The surface that the binder covers is a mostly helical stretch of a death domain-containing protein from Alphaproteobacteria, where nonpolar and charged side chains lie on either side of a short loop. The binder is a helical miniprotein of 70 residues. All structures and binding effects described here are computed predictions, not laboratory measurements.

Target sequence: MISKDDILGLCGLEADEVDAIAEHEHMPDVAAAALGSYLLHAPHGADRIRNMIVEDLRAALDRGDRDHAAGLFMALRHFLSEHPEAS

Starting binder sequence: SVDAAELAFFLELASGIEEEIKAADDVRQPLALLQLLRGLAQDSRLLPGNKKKAIDKIDAIYEKHKGRAQ

Predicted complex (target, then binder):
């Protein structure tokens, strides 16, 4: 079976970025990695991924989960370093 | 309190970004990240006093280093 590690090697996203997509869309990690790979090659796809991470981050802050919010901010920081067009 | 803890979150992240700015040759990316943090603070549920503190800290860092971005 195709593992999350196999998909991460193909999609160009880090595990925490895939996890943020999975959280936002309420889907399994494998599906989220596939969605992330699709979005990276779609018009404005990096902007959509950035927005998913930001919305997850805002939700974590709204519920007081600061540790999760910090992790999401680190994912956002890494994502923007590799996708400056989404800034 | 919840408000104070959320303020601490924003202040700690702003300070961390400034450390990246101080270490960077090209500050454009960490300055853009700082502006994104500003948007998060502005849209946060922080009470007005602590929201201003977070925004003022972020703006002070931005103004201090913005001249290094061409």

The first mutant carries glutamine in place of Leu13, in the binder's first helix, and the predicted outcome for binding is a large improvement. The starting design cannot be placed on the target with confidence, whereas the mutant settles with Gln13 against the target's Phe73. Glutamine may suit this spot because it can lean on an aromatic ring while keeping a polar tip in water. The swap is kept.

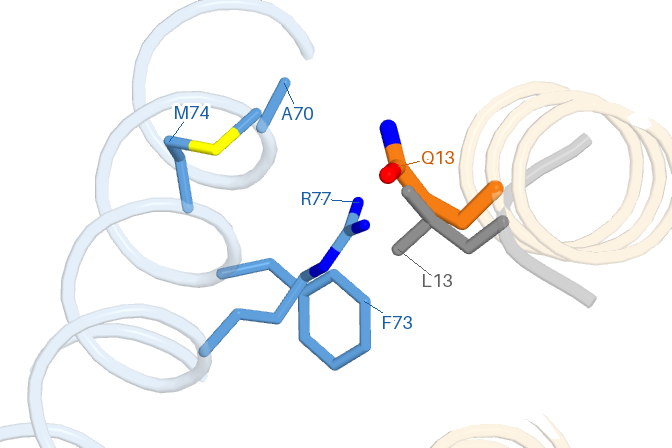
Glutamine (orange) in place of the binder's Leu13 (gray), with target residues Ala70, Phe73, Met74 and Arg77 in blue. Dashes in these pictures mark polar contacts in a single prediction; some don't hold up in repeat predictions, and the text doesn't count them.

Phenylalanine in place of the new Gln13 greatly weakens predicted binding. The ring reaches the target's Ala70 as well as Phe73, but the binder's Glu6, Phe9 and Leu36 lose their respective contacts with target Leu61, Phe73 and Leu76. Since leucine also fares poorly, a bulky, wholly nonpolar side chain seems ill suited here. Gln13 stays.

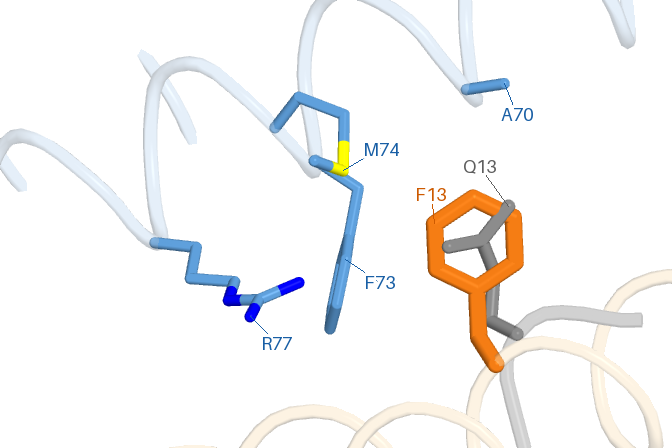
Phenylalanine in place of Gln13, with the target's Ala70, Phe73, Met74 and Arg77.

With leucine in place of Glu12, also in the first helix, the binder is expected to hold the target more loosely. Glutamate forms a salt bridge with the target's Arg66, while uncharged leucine finds no lasting partner. The missing charge pair is the likely cost, and Glu12 is retained.

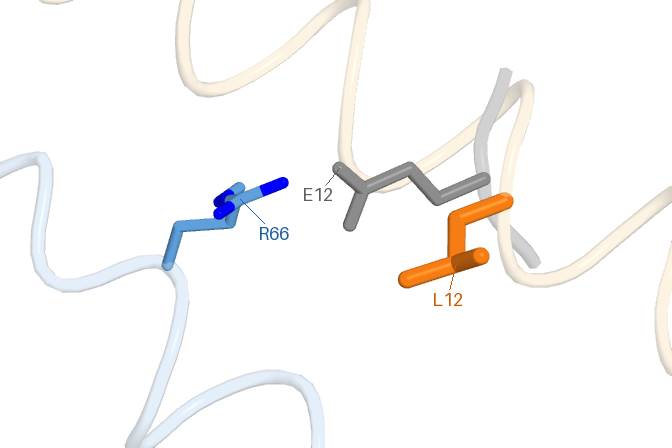
Leucine in place of Glu12, with the target's Arg66.

When lysine is tried in place of Arg45, in the loop after the binder's second helix, modelled binding holds about steady. Lysine still touches the target's Asp62 but lacks arginine's salt bridge to it. Nearby, the target's Arg58 gains a salt bridge with binder Asp43 and loses a hydrogen bond to the backbone of binder Leu40. These changes may offset one another, and the swap is not kept.

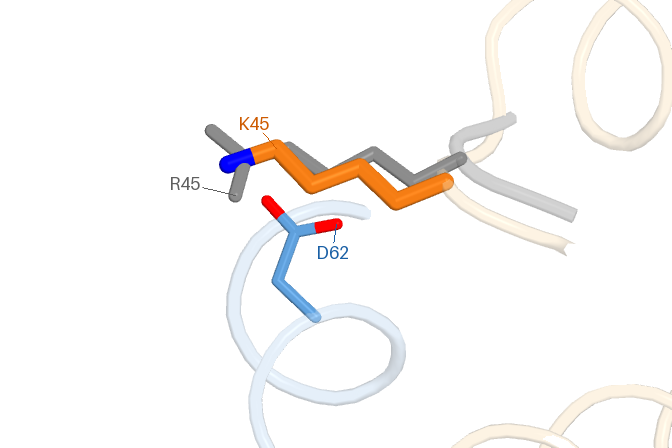
Lysine in place of Arg45, with the target's Asp62.

The predicted affinity of a mutant with asparagine in place of Phe9 comes out about even with the best design so far. From the first helix, phenylalanine rests among the target's Leu57, Leu61, Ala69, Ala70 and Phe73, while asparagine makes no stable contact. The binder shifts, bringing its Leu33 onto target Leu76 and its Leu36 onto target Val54, which may compensate for the lost ring. Phe9 remains.

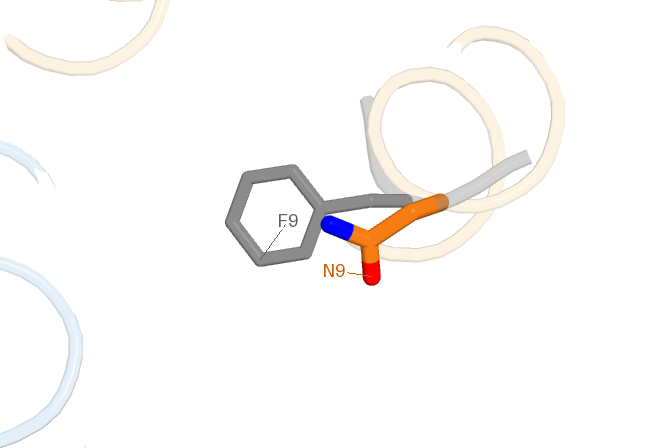
Asparagine in place of Phe9, with the earlier binder laid onto the new pose.

The next swap puts asparagine in place of Val2, at the start of the first helix, and the computed outcome is essentially no change. Valine lies against Gly64 in the target's loop, whereas asparagine only grazes that residue and its neighbors Asp62 and Arg63. This peripheral contact appears to matter little, and Val2 stays.

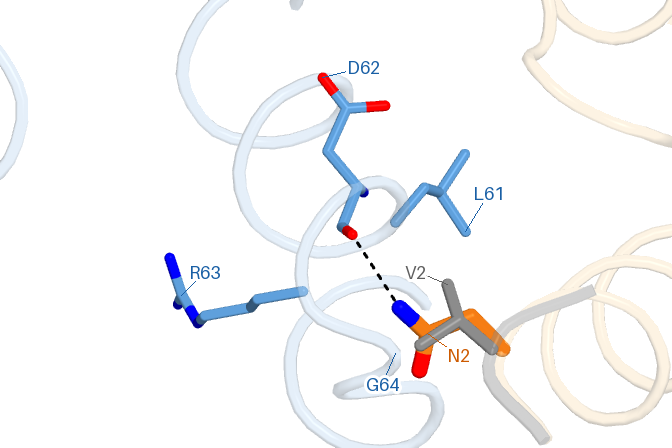
Asparagine in place of Val2, with the target's Leu61, Asp62, Arg63 and Gly64.

Tyrosine in place of Glu12 weakens predicted binding. The salt bridge to the target's Arg66 disappears, and the ring establishes nothing in return. As with leucine, a new bridge between binder Asp43 and target Arg58 does not make up the difference. Both neutral replacements point to the value of the negative charge, so glutamate is kept.

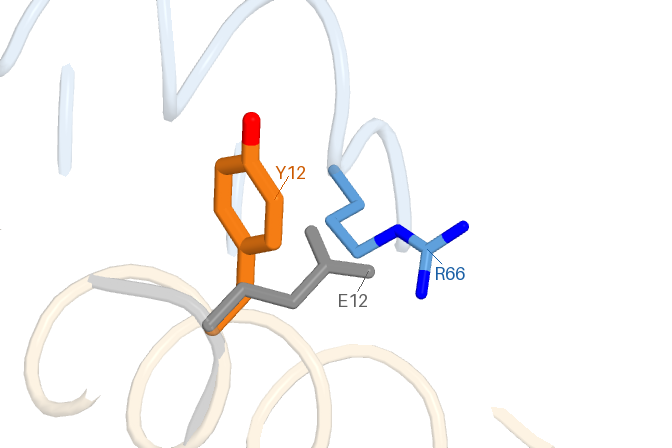
Tyrosine in place of Glu12, with the target's Arg66.

Once isoleucine stands in place of Phe9, the binder is predicted to bind far more loosely. The ring's nonpolar seat between the target's Leu61 and Phe73 gives way to a complex that cannot be modelled reliably. Hydrophobic character alone seems insufficient, yet loss of the ring cannot be the whole explanation, because asparagine is tolerated. The contacts leave this unresolved, and the swap is dropped.

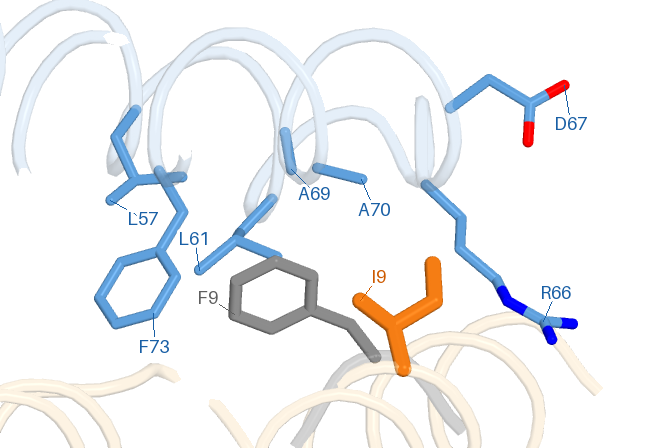
Isoleucine in place of Phe9, laid onto the earlier design's pose, with target residues including Leu57, Leu61, Ala69, Ala70 and Phe73.

With tyrosine tried in place of Ser44, in the binder's loop, modelled binding drops sharply. Serine only brushes the target's Arg58, and the mutant has no dependable position on the target. A large ring may be hard to accommodate in this setting, but no contacts are available to confirm that. Ser44 stays.

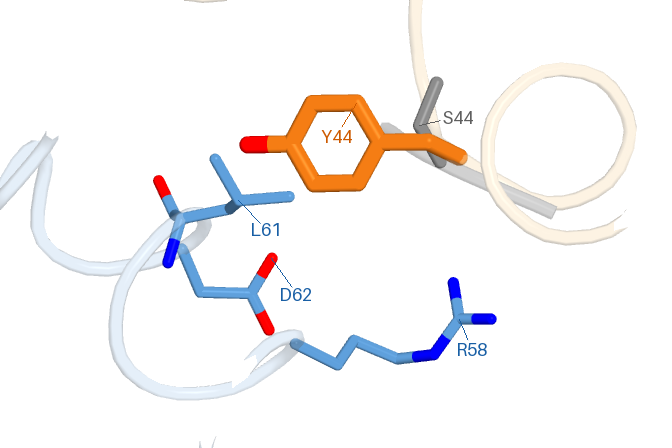
Tyrosine in place of Ser44, with the target's Arg58, Leu61 and Asp62.

For tyrosine in place of Asp43, at the end of the second helix, computed affinity comes out far behind the best design so far. Aspartate makes only glancing contact with the target's Arg58. Tyrosine has no steady partner, and the backbone of binder Leu40 loses its hydrogen bond to that arginine. The same bond is lost harmlessly with lysine at position 45, so removing a negative charge near Arg58 may matter more. Asp43 is retained.

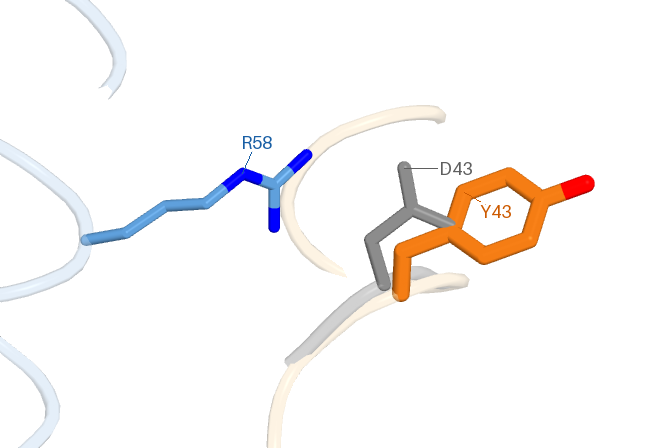
Tyrosine in place of Asp43, with the target's Arg58.

Another second-helix swap puts valine in place of Leu36, and predicted binding is about unchanged. Leucine presses against the target's Leu76, while the shorter valine scarcely reaches Leu76 or Leu80. The backbone bond from binder Leu40 again disappears. Looser packing here appears tolerable but offers no advantage, and the swap is set aside.

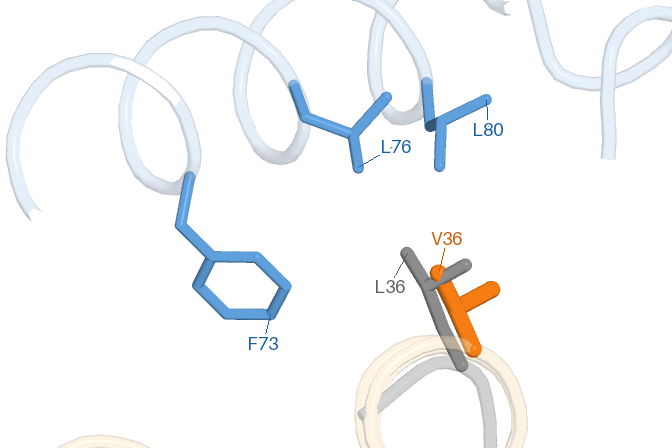
Valine in place of Leu36, with the target's Phe73, Leu76 and Leu80.

Valine in place of Ala8, in the first helix, leaves modelled binding much as it is. Both side chains lie against the target's Arg66, and the extra methyl groups find no new partner. Ala8 remains.

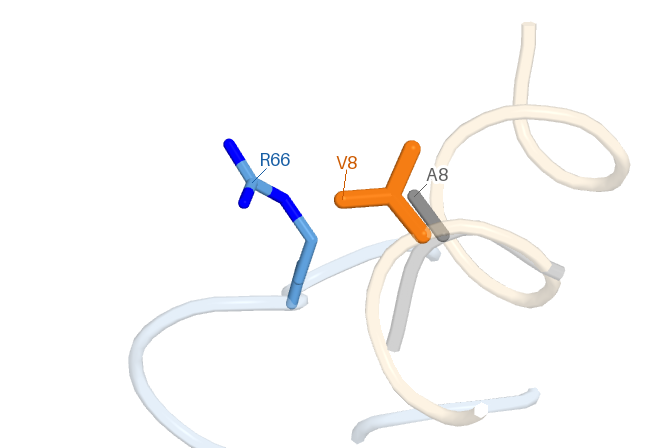
Valine in place of Ala8, with the target's Arg66.

With valine in place of Gln29, phenylalanine in place of Leu37, glutamate in place of Asp43 and tyrosine in place of Ser44, spanning the second helix and its loop, the binder is expected to bind more loosely. Val29 trades a faint touch on target Ser81 for packing against Leu80 and Pro84, and Phe37 keeps leucine's contact with target Phe73. Where their predecessors only skim target Arg58, Glu43 forms a salt bridge with it, and Tyr44 rests on target Leu61 and hydrogen bonds to its backbone.

The binder's Ala32 and Leu33 also gain contacts, but its Glu6, Phe9 and Leu40 lose their respective interactions with target Leu61, Phe73 and Arg58. The local gains may come at the expense of the fit elsewhere. No single swap can be blamed, and none is carried forward.

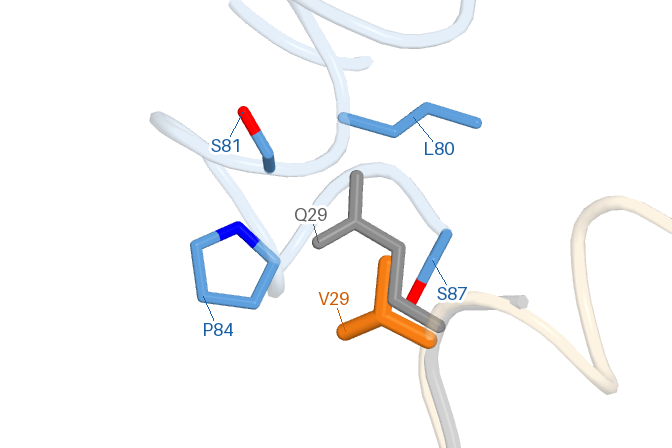
Valine in place of Gln29, with the earlier binder laid onto the new pose and the target's Leu80, Ser81, Pro84 and Ser87.

When tyrosine is tried in place of Leu36, predicted binding rises. Leucine contacts the target's Leu76, and the longer aromatic side chain spans both Leu76 and Leu80. Wider coverage of this nonpolar patch plausibly outweighs a lost contact between binder Leu40 and target Leu57. This mutant becomes the best design so far.

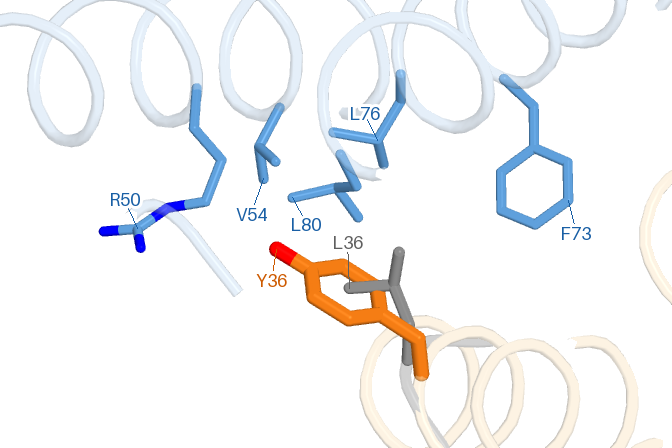
Tyrosine in place of Leu36, with the target's Arg50, Val54, Phe73, Leu76 and Leu80.

Set against that design, a mutant with serine in place of Gln29 comes out about even in computed affinity. Glutamine, early in the second helix, hardly reaches the target's Ser81, and serine makes no persistent contact, so there seems little to lose. Binder Val2 picks up a contact with target Asp62 without evident benefit. Gln29 stays.

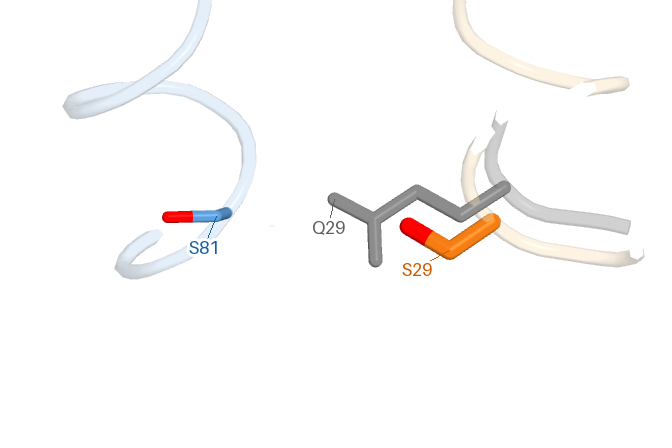
Serine in place of Gln29, with the target's Ser81.

The first helix next receives tryptophan in place of Ala5, and the predicted outcome is a large decline. Alanine sits against the target's Gly64. Tryptophan also reaches Arg66, but the binder's Val2, Ala8 and Phe10 lose their respective contacts with target Gly64, Arg66 and Leu61. The bulky ring probably wedges the helix away from the target's loop, and the swap is discarded.

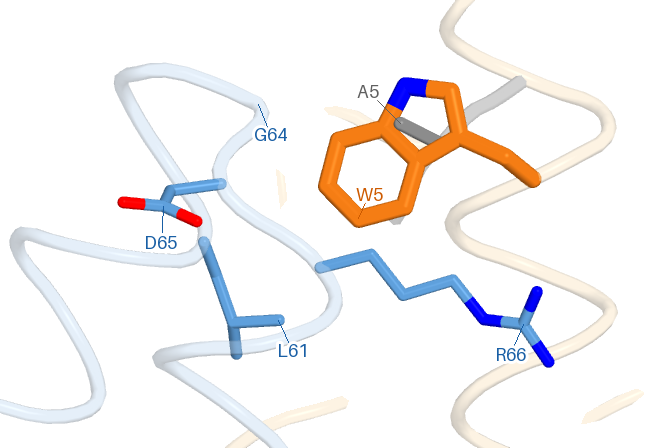
Tryptophan in place of Ala5, with the target's Leu61, Gly64, Asp65 and Arg66.

Aspartate in place of Leu33, in the second helix, greatly strengthens predicted binding. Leucine lies against the target's Phe73 and Arg77. Aspartate gives up the ring but stays against Arg77 and forms a salt bridge with it, and binder Ile17 now touches that arginine too. Supplying a countercharge where there was only a nonpolar neighbor likely accounts for the gain. This mutant is the new best design so far.

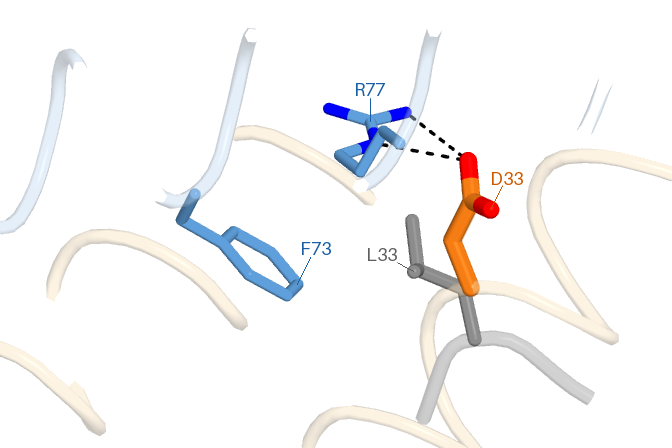
Aspartate in place of Leu33, with the target's Phe73 and Arg77.

With asparagine in place of Arg45, the binder is expected to hold the target about as before. A hydrogen bond to the target's Asp62 replaces the salt bridge. Together with the lysine mutant, this suggests that the loop position accepts various polar partners for Asp62 and needs no charge pair. The mutant is not adopted.

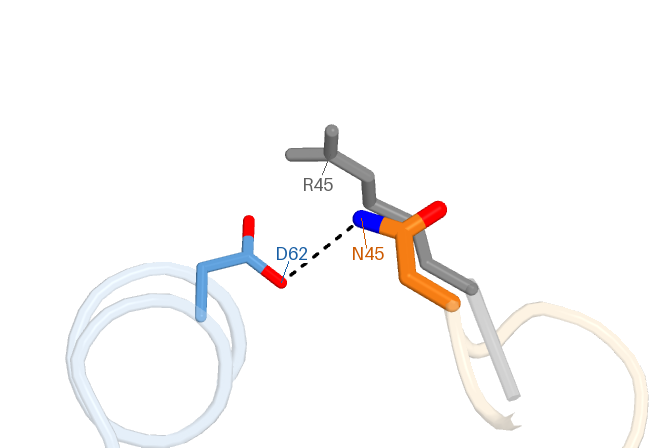
Asparagine in place of Arg45, with the target's Asp62.

When threonine in place of Glu6, leucine in place of Tyr36, asparagine in place of Arg45 and arginine in place of Lys52 are tried together, modelled binding rises. In the first helix, Thr6 preserves contact with target Leu61, adds a hydrogen bond to its backbone and removes a negative charge close to target Asp62. The restored Leu36 touches target Leu76 and Leu80, as tyrosine does, and also Phe73. Asn45 again exchanges the salt bridge with Asp62 for a hydrogen bond, while neither residue at position 52, in the third helix, steadily engages the target. Relief of charge repulsion at position 6 is a plausible contributor, but no mutant isolates it. All four swaps are kept.

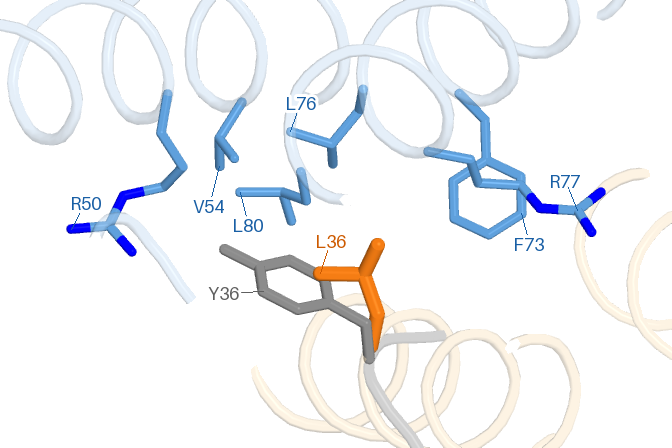
Leucine in place of Tyr36, with target residues including Phe73, Leu76 and Leu80.

This last mutant is the best design overall, with a confidently modelled interface and far better predicted binding than the start. It differs from the starting binder at Thr6, Gln13, Asp33, Asn45 and Arg52.

Final binder sequence: SVDAATLAFFLEQASGIEEEIKAADDVRQPLADLQLLRGLAQDSNLLPGNKRKAIDKIDAIYEKHKGRAQ

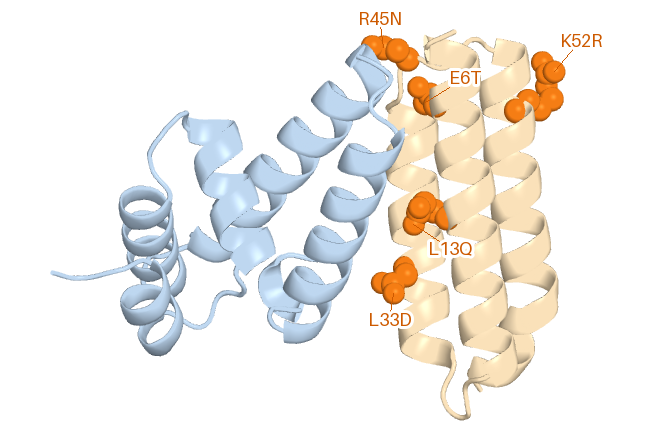
The final complex, with the target in pale blue, the binder in pale orange and side chains that differ from the start as orange spheres.

The predictions favor a binder that covers the target's nonpolar center and pairs acids with the flanking arginines. Binder Phe9 and Phe10 cover target Leu61, while binder Phe9, Gln13, Ile17, Leu36, Leu37 and Leu40 surround target Phe73. Position 13 does far better with glutamine than with leucine or phenylalanine, and position 36 suits tyrosine or leucine when it reaches both Leu76 and Leu80 of the target. Single swaps support binder Glu12 opposite target Arg66 and binder Asp33 opposite target Arg77, which also pairs with the binder's untested Glu20. Near the target's Asp62, the predictions accept several polar residues at position 45 and, less certainly, favor a small neutral hydrogen-bonding residue at position 6.

They disfavor losing the acid at position 12, placing isoleucine at position 9, and introducing large aromatic rings in place of the binder's Ala5, Asp43 or Ser44. Added bulk tends to fare poorly when its new contacts displace those the binder already makes.